User: The target is a protein-tyrosine-phosphatase from Pseudomonadota.

Target sequence: MTIHLLFVCLGNICRSPMAEFLMREKIKQAGLETVIKTSSAGTSGWHDGEDMHCGTADILDQCHIDSTGFRSKKVQRQHWQEFDYIIAMDNSNLQDLERLFGHHPDKLFKITELCPDLGYDHIPDPWYSKDFNQTYQLLNPCCDALLARLREKHHL

Starting minibinder: MKRLKKEIEDLMFQIYRKYGIESEEEHKRFFAENLGYSDEEFDEMMGMLAHLDTPGAKEKLKKAKKLLLKYV

Predicted complex (target, then binder):
């Protein structure tokens, strides 16, 4: 059985692609890449077909994570059936997803809920601040927590 | 059209810094309260910045630029 994760932000060029590839690398290093798969999407669709933001690409390059082939896409109704977990970056993302899919806190939640000691209740949008290092500093521990939770829940 | 896109993005970043805009909600509110945009007009303008080949993009982005210049 394969577990499918969908990370979601507004544009699918900054936060959710960073989460997708950070998590994929952690899954690979844990030896679980045939068991857990990652993808990402955006609530807006504004950037459909585009590459991730260069700020996100630069962070992934610094981590030596290959993101070749990434293209932005919009979240769609069929994603509910295709993914086991749908993970939002902020409250606005979560509200948009709940409008599409309903309230399902075991499957659909904000990534920061996994890190109550993080000091942040969301992942700020680096589109406005241009601070992609902050995005990484927040997402990295959240992805660690997500992997630990998945391993416990699914006995991996 | 790439020059116009860059000019608008530069103006928006100046406005983000000047008015403390840190989220889409704040960005939309600024456009509604100061530029008279509906949420639909805001989404359309942002989509046109992302897809410059959208019909009518040149005229609408020039209008947006003129309005934004009043706030920098």
């Amino acid at each position: 059985m394969t577990i499918h994760l969908l990370f979601v932000c507004l544009g699918n060029i900054c936060r959710s692609p960073m989460a997708e590839f950070l998590m994929r690398e952690k899954i690979k290093q844990a030896g679980l890449e045939t068991v857990i798969k990652t993808s990402s999407a955006g609530t807006s669709g504004w950037h459909d077909g585009e590459d991730m933001h260069c700020g996100t690409a630069d962070i992934l390059d610094q981590c030596h994570i290959d993101s070749t082939g990434f293209r932005s896409k919009k979240v769609q109704r069929q994603h509910w059936q295709e993914f086991d977990y749908i993970i939002a970056m902020d409250n606005s993302n979560l509200q948009d997803l709940e409008r599409l899919f309903g309230h399902h806190p075991d499957k659909l939640f904000k990534i920061t809920e996994l890190c109550p000691d993080l000091g942040y209740d969301h992942i700020p949008d680096p589109w406005y601040s241009k601070d992609f290092n902050q995005t990484y500093q927040l997402l990295n521990p959240c992805c660690d927590a997500l992997l630990a939770r998945l391993r416990e829940k699914h006995h991996l | 059209m790439k020059r116009l896109k860059k000019e608008i993005e530069d103006l928006m970043f100046q406005i983000y810094r000047k008015y403390g805009i840190e989220s889409e909600e704040e960005h939309k509110r600024f456009f509604a309260e100061n530029l008279g945009y509906s949420d639909e007009e805001f989404d359309e303008m942002m989509g046109m910045l992302a897809h410059l080949d959208t019909p009518g993009a040149k005229e609408k982005l020039k209008k947006a630029k003129k309005l934004l210049l009043k706030y920098v």

Expert: Every structure and binding outcome here is predicted rather than measured.

User: Binder Gly47, in helix 3, only grazes target Trp46. Does changing glycine 47 to tyrosine give the target a stronger partner?

Expert: Yes, a stronger partner is predicted, and this becomes the best design so far. Tyr47 rests against target Trp46, probably supplying aromatic surface that glycine lacks. Binder Ala50 leaves that tryptophan, but binder Asp43 gains a hydrogen bond to it, and binder His51 now reaches the target's His47 and Asp48 backbone.

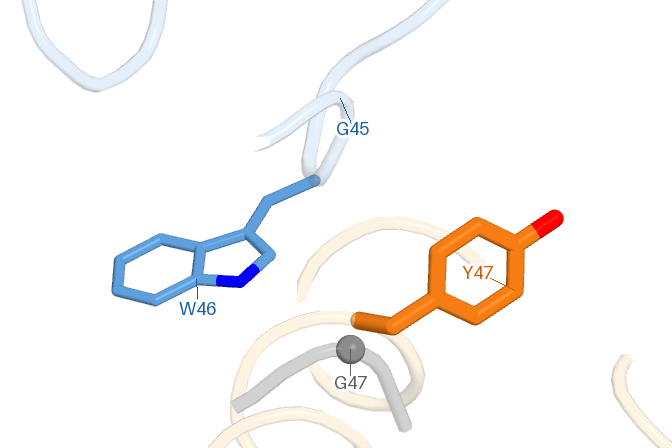
Glycine 47 to tyrosine, with the old residue gray, the new one orange, and target Gly45 and Trp46 blue. Here and below, any dashes link polar atoms that lie close in one sampled model; some don't hold up in repeat predictions, and the text doesn't count them.

User: Binder Ile21, in a loop, lies against target Tyr128. Is isoleucine 21 to arginine likely to strengthen binding?

Expert: No, predicted binding is far weaker, so isoleucine stays. No reliable bound arrangement emerges. A long, charged side chain is presumably a poor replacement at this hydrophobic contact.

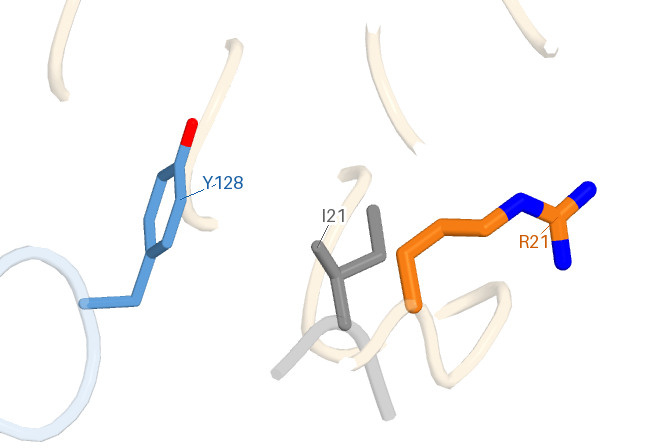
Isoleucine 21 to arginine, beside target Tyr128.

User: Binder Ala50, in helix 3, now touches target His47. Suppose alanine 50 to arginine is introduced. What happens to binding?

Expert: It is expected to weaken sharply, and alanine is kept. This candidate cannot be placed on the target with confidence, perhaps because arginine needs much more room than a methyl group.

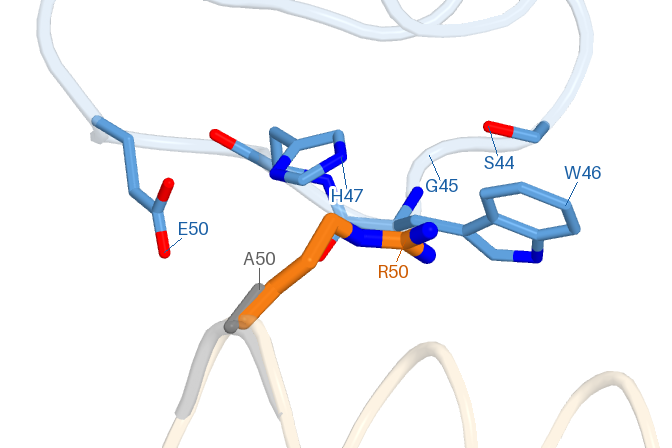
Alanine 50 to arginine, laid onto the earlier design's pose near target Trp46, His47 and Glu50.

User: Binder Glu24, in helix 2, contacts target Leu10 and Trp46. Would glutamate 24 to tyrosine strengthen the grip?

Expert: No, the modelled grip weakens, and the substitution is dropped. Tyr24 touches the same pair, but binder His27 loses its hydrogen bond to target Tyr128, and binder Phe42 and Asp43 lose their hold on target Trp46. The bulky ring may push these neighbours out of position.

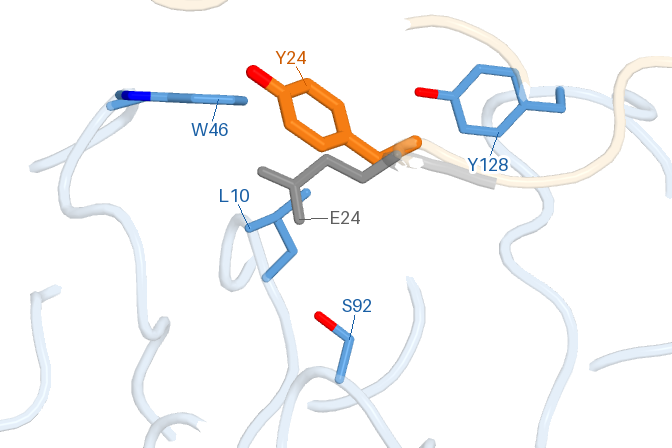
Glutamate 24 to tyrosine, among target Leu10, Trp46 and Tyr128.

User: Binder Tyr16, in helix 1, hydrogen-bonds to target Trp127 and nestles against both it and Tyr128. If I change tyrosine 16 to histidine, does binding go down?

Expert: Yes, predicted binding drops steeply, so tyrosine remains. There is no trustworthy complex to inspect, but the smaller ring probably cannot provide both the packing and the reach for that hydrogen bond.

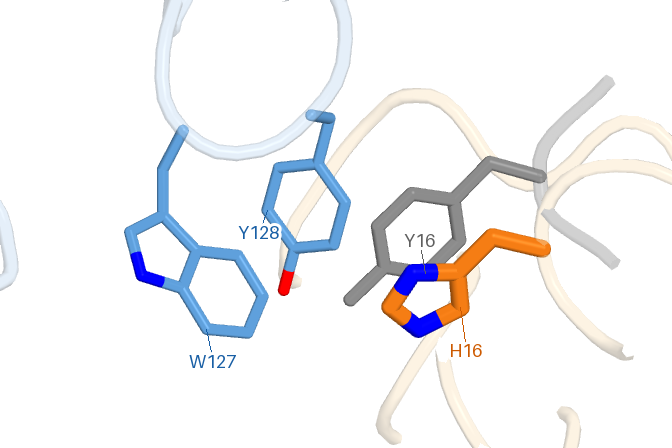
Tyrosine 16 to histidine, beside target Trp127 and Tyr128.

User: Back at binder Glu24, against target Leu10 and Trp46, does glutamate 24 to arginine make a stronger partner than the best design so far?

Expert: No, a weaker one is predicted, and it is set aside. Arg24 keeps both contacts and adds a hydrogen bond to target Ser92 and a salt bridge to target Asp96. However, binder Asp43 loses its bond to target Trp46. New polar contacts apparently do not repay the disturbance from a large side chain.

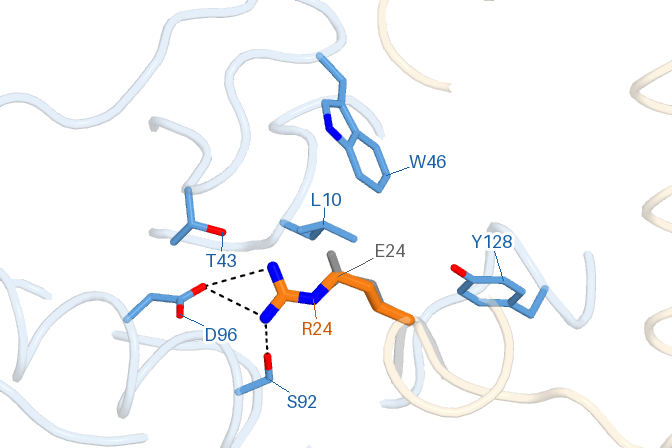
Glutamate 24 to arginine, with target Leu10, Trp46, Ser92 and Asp96.

User: Binder Ser23, in a loop, just brushes target Tyr128. Is serine 23 to asparagine likely to strengthen binding?

Expert: Yes, the predicted gain is large, and Asn23 joins Tyr47 in the best design so far. Its contact with target Tyr128 is still marginal, so the contacts do not explain the gain. Asparagine might favor a loop shape that suits binding.

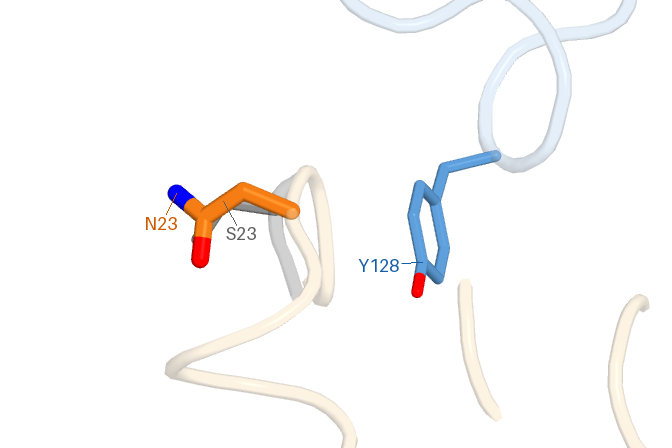
Serine 23 to asparagine, near target Tyr128.

User: Binder Ala50 still sits against target His47. Suppose I change alanine 50 to histidine. How does binding respond?

Expert: It is predicted to weaken, so alanine stays. His50 touches both Trp46 and His47 on the target, but binder Tyr16 loses its packing with target Trp127. As with arginine, extra bulk here may keep the binder from seating well.

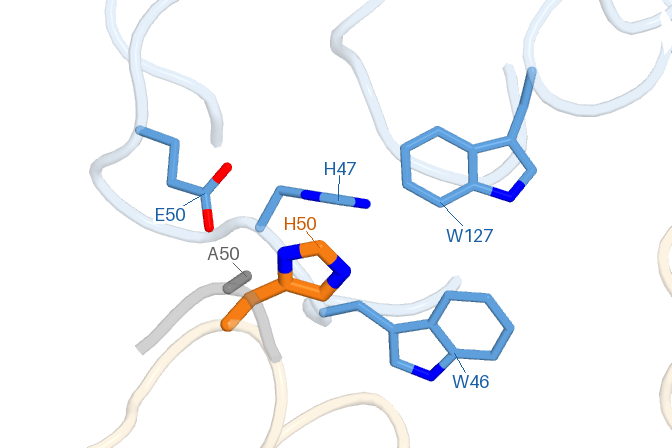
Alanine 50 to histidine, with target Trp46, His47 and Trp127.

User: Binder Glu22, in a loop, hardly reaches target Asp125 and Tyr128. Would glutamate 22 to threonine tighten the grip?

Expert: No, computed binding stays roughly where it is, and glutamate is retained. Thr22 is just as peripheral, which suggests that neither side chain contributes much to the interface.

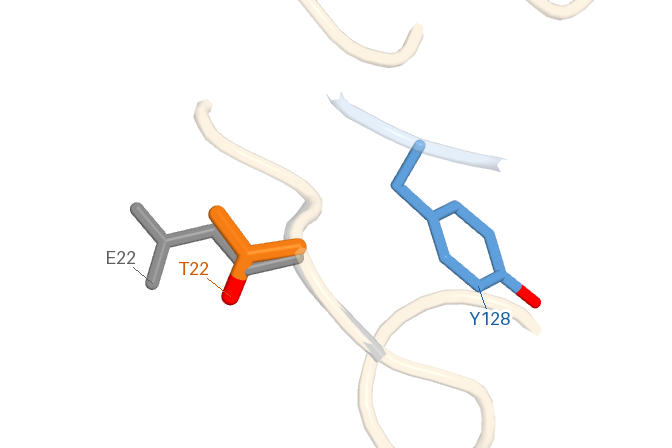
Glutamate 22 to threonine, near target Tyr128.

User: Binder His51, in a loop, leans on target His47 and hydrogen-bonds to the target backbone at Trp46 and Asp48. If I introduce histidine 51 to lysine, does binding fall?

Expert: No, it holds steady in the prediction, and histidine stays. Lys51 keeps the bond to target Asp48 and trades the other contacts for a salt bridge with target Glu50, while binder Glu24 parts from target Trp46. The gain and losses seem to cancel.

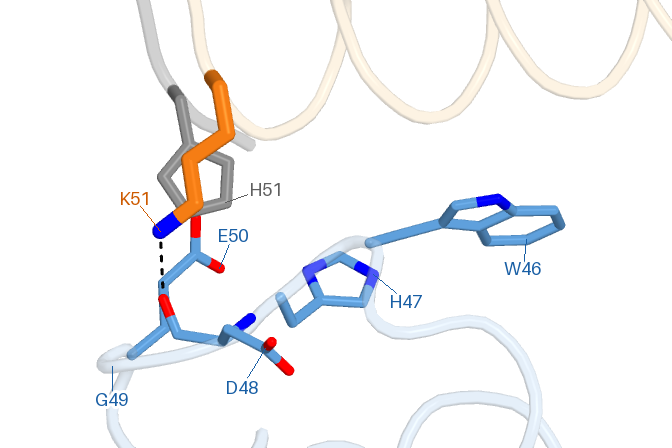
Histidine 51 to lysine, alongside target Trp46, His47, Asp48 and Glu50.

User: Where binder Ile21 meets target Tyr128, does isoleucine 21 to methionine give the target a stronger partner?

Expert: No, a far weaker one is predicted, with no dependable placement on the target, so isoleucine is kept. Since methionine is also hydrophobic, its result alongside arginine's suggests that isoleucine's compact, branched shape matters.

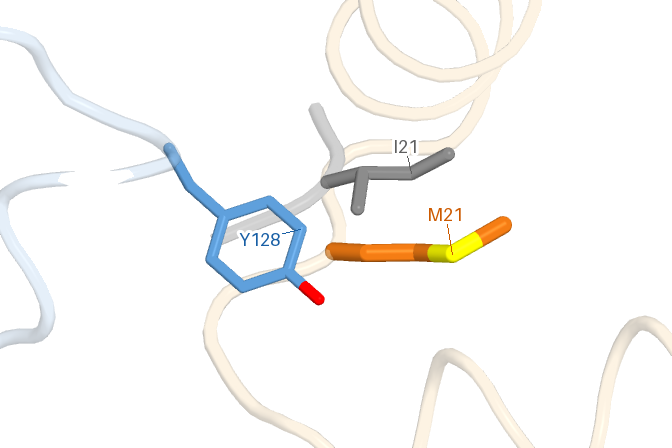
Isoleucine 21 to methionine, beside target Tyr128.

User: Binder Asn23 makes only glancing contact with target Tyr128. Is asparagine 23 to tyrosine likely to improve binding?

Expert: No, it is expected to weaken binding greatly, and asparagine remains. Tyr23 packs against and hydrogen-bonds to target His122, and binder Phe13 gains contact with target Ser129. These additions leave the loss unexplained, though the loop's shape may again matter more than its contacts.

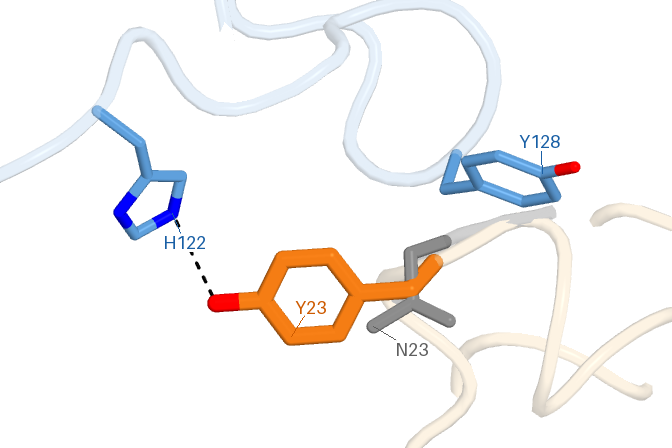
Asparagine 23 to tyrosine, with target His122 and Tyr128.

User: Binder Tyr16 spans target Trp127 and Tyr128. Suppose the substitution is tyrosine 16 to serine. What happens to binding?

Expert: Modelled binding becomes much weaker, and the candidate is discarded. Its position on the target is uncertain. Serine keeps a hydroxyl, but probably holds it too close to the backbone, and has no ring for packing.

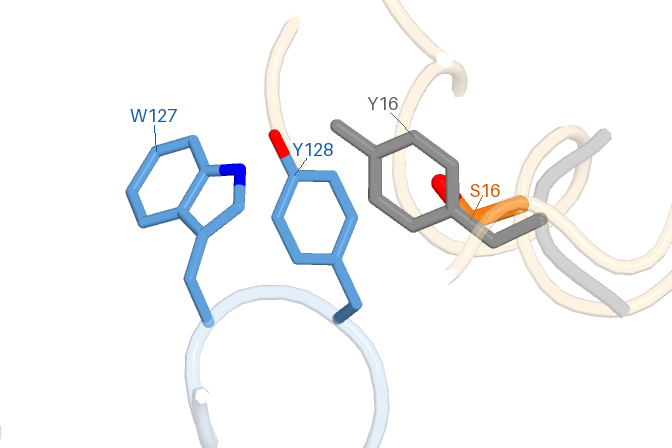
Tyrosine 16 to serine, near target Trp127 and Tyr128.

User: At that same contact with target Trp127 and Tyr128, would tyrosine 16 to arginine strengthen the binder's grip?

Expert: No, the predicted grip is far weaker, so tyrosine stays. Again no convincing complex appears. Arginine has length and hydrogen-bond donors, but the site seems to need tyrosine's combination of ring and hydroxyl.

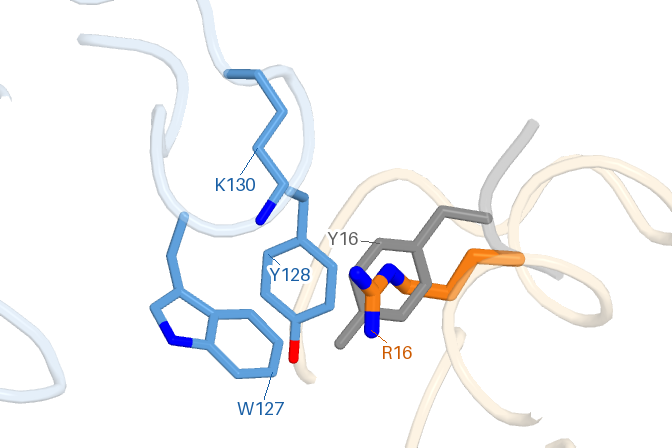
Tyrosine 16 to arginine, with target Trp127, Tyr128 and Lys130.

User: Binder Glu24 still contacts target Leu10 and Trp46. If I introduce glutamate 24 to tyrosine with binder Asn23 now present, does binding go down?

Expert: Yes, computed binding falls far below the best design so far, which stands. Tyr24 keeps both contacts, but binder Phe42 separates from target Trp46, and binder Ala50 and His51 from target His47. The ring appears disruptive with either neighbour at position 23.

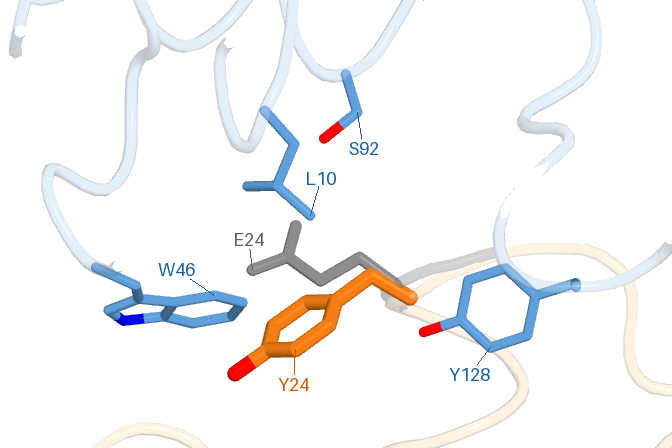
Glutamate 24 to tyrosine, near target Leu10, Trp46 and Ser92.

User: Starting from those same Glu24 contacts, does glutamate 24 to valine make the binder a stronger partner?

Expert: Yes, it is predicted to be stronger, and Val24 is carried forward. It touches only target Leu10. A small hydrophobic side chain plausibly suits that leucine better than a charged one, without the crowding suspected for tyrosine and arginine.

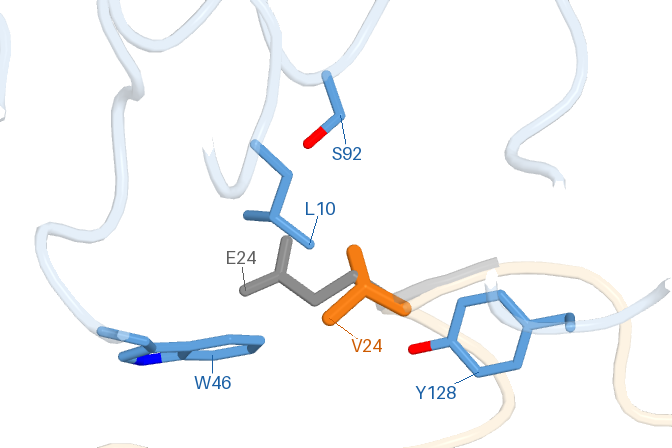
Glutamate 24 to valine, among target Leu10, Trp46 and Tyr128.

User: Binder Asp43, in helix 3, hydrogen-bonds to target Trp46. Is aspartate 43 to threonine likely to strengthen binding?

Expert: No, weaker binding is predicted, so aspartate is kept. Thr43 loses the bond and scarcely meets the tryptophan. Aspartate's carboxylate is probably better placed to accept a hydrogen bond from the indole NH.

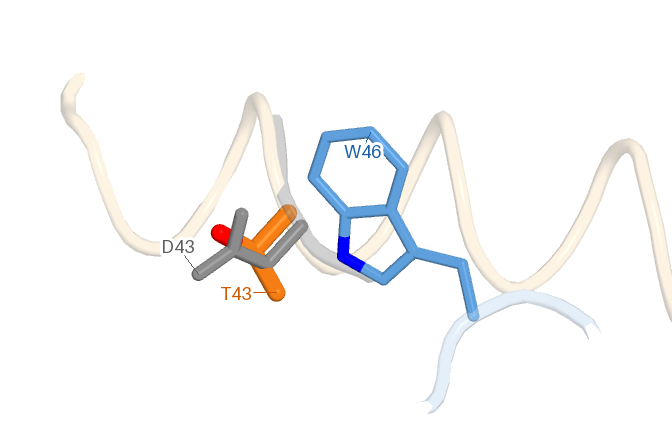
Aspartate 43 to threonine, beside target Trp46.

User: Which candidate is best overall?

Expert: The one combining glycine 47 to tyrosine, serine 23 to asparagine and glutamate 24 to valine. It is predicted to bind far better than the start, with a confidently modelled interface.

Its sequence: MKRLKKEIEDLMFQIYRKYGIENVEEHKRFFAENLGYSDEEFDEMMYMLAHLDTPGAKEKLKKAKKLLLKYV

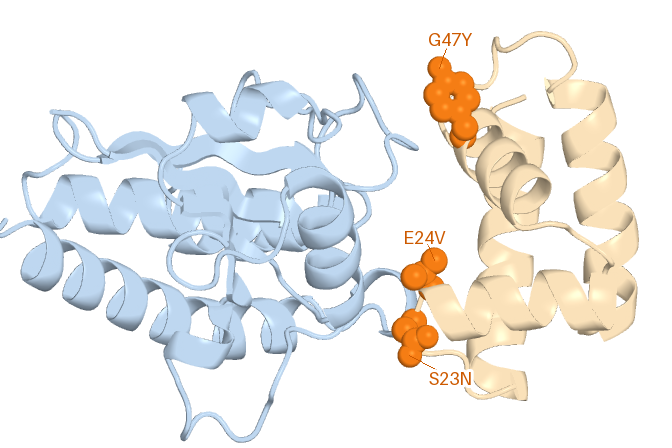
The final complex, with the target pale blue, the binder pale orange and side chains that differ from the start as orange spheres.

User: What does this target want from a binder?

Expert: The predictions favor covering two aromatic patches. At target Trp127 and Tyr128, they favor the binder's Tyr16, for its ring and hydrogen bond, and its branched, hydrophobic Ile21. Every replacement tried at either is very costly. Binder His27 also bonds to target Tyr128, and binder Phe13 meets target Lys130, though neither is varied.

Around target Trp46 and His47, they favor a binder with aromatic Tyr47, hydrogen-bonding Asp43 and small Ala50, supported by Phe42 and Met46. Binder position 51 accepts histidine or lysine, both of which reach the target's backbone.

Elsewhere on the binder, they favor asparagine at loop position 23 and a compact valine at 24, facing target Leu10. Bulky side chains at 23, 24 and 50 are best avoided: even when they add contacts, predicted binding suffers.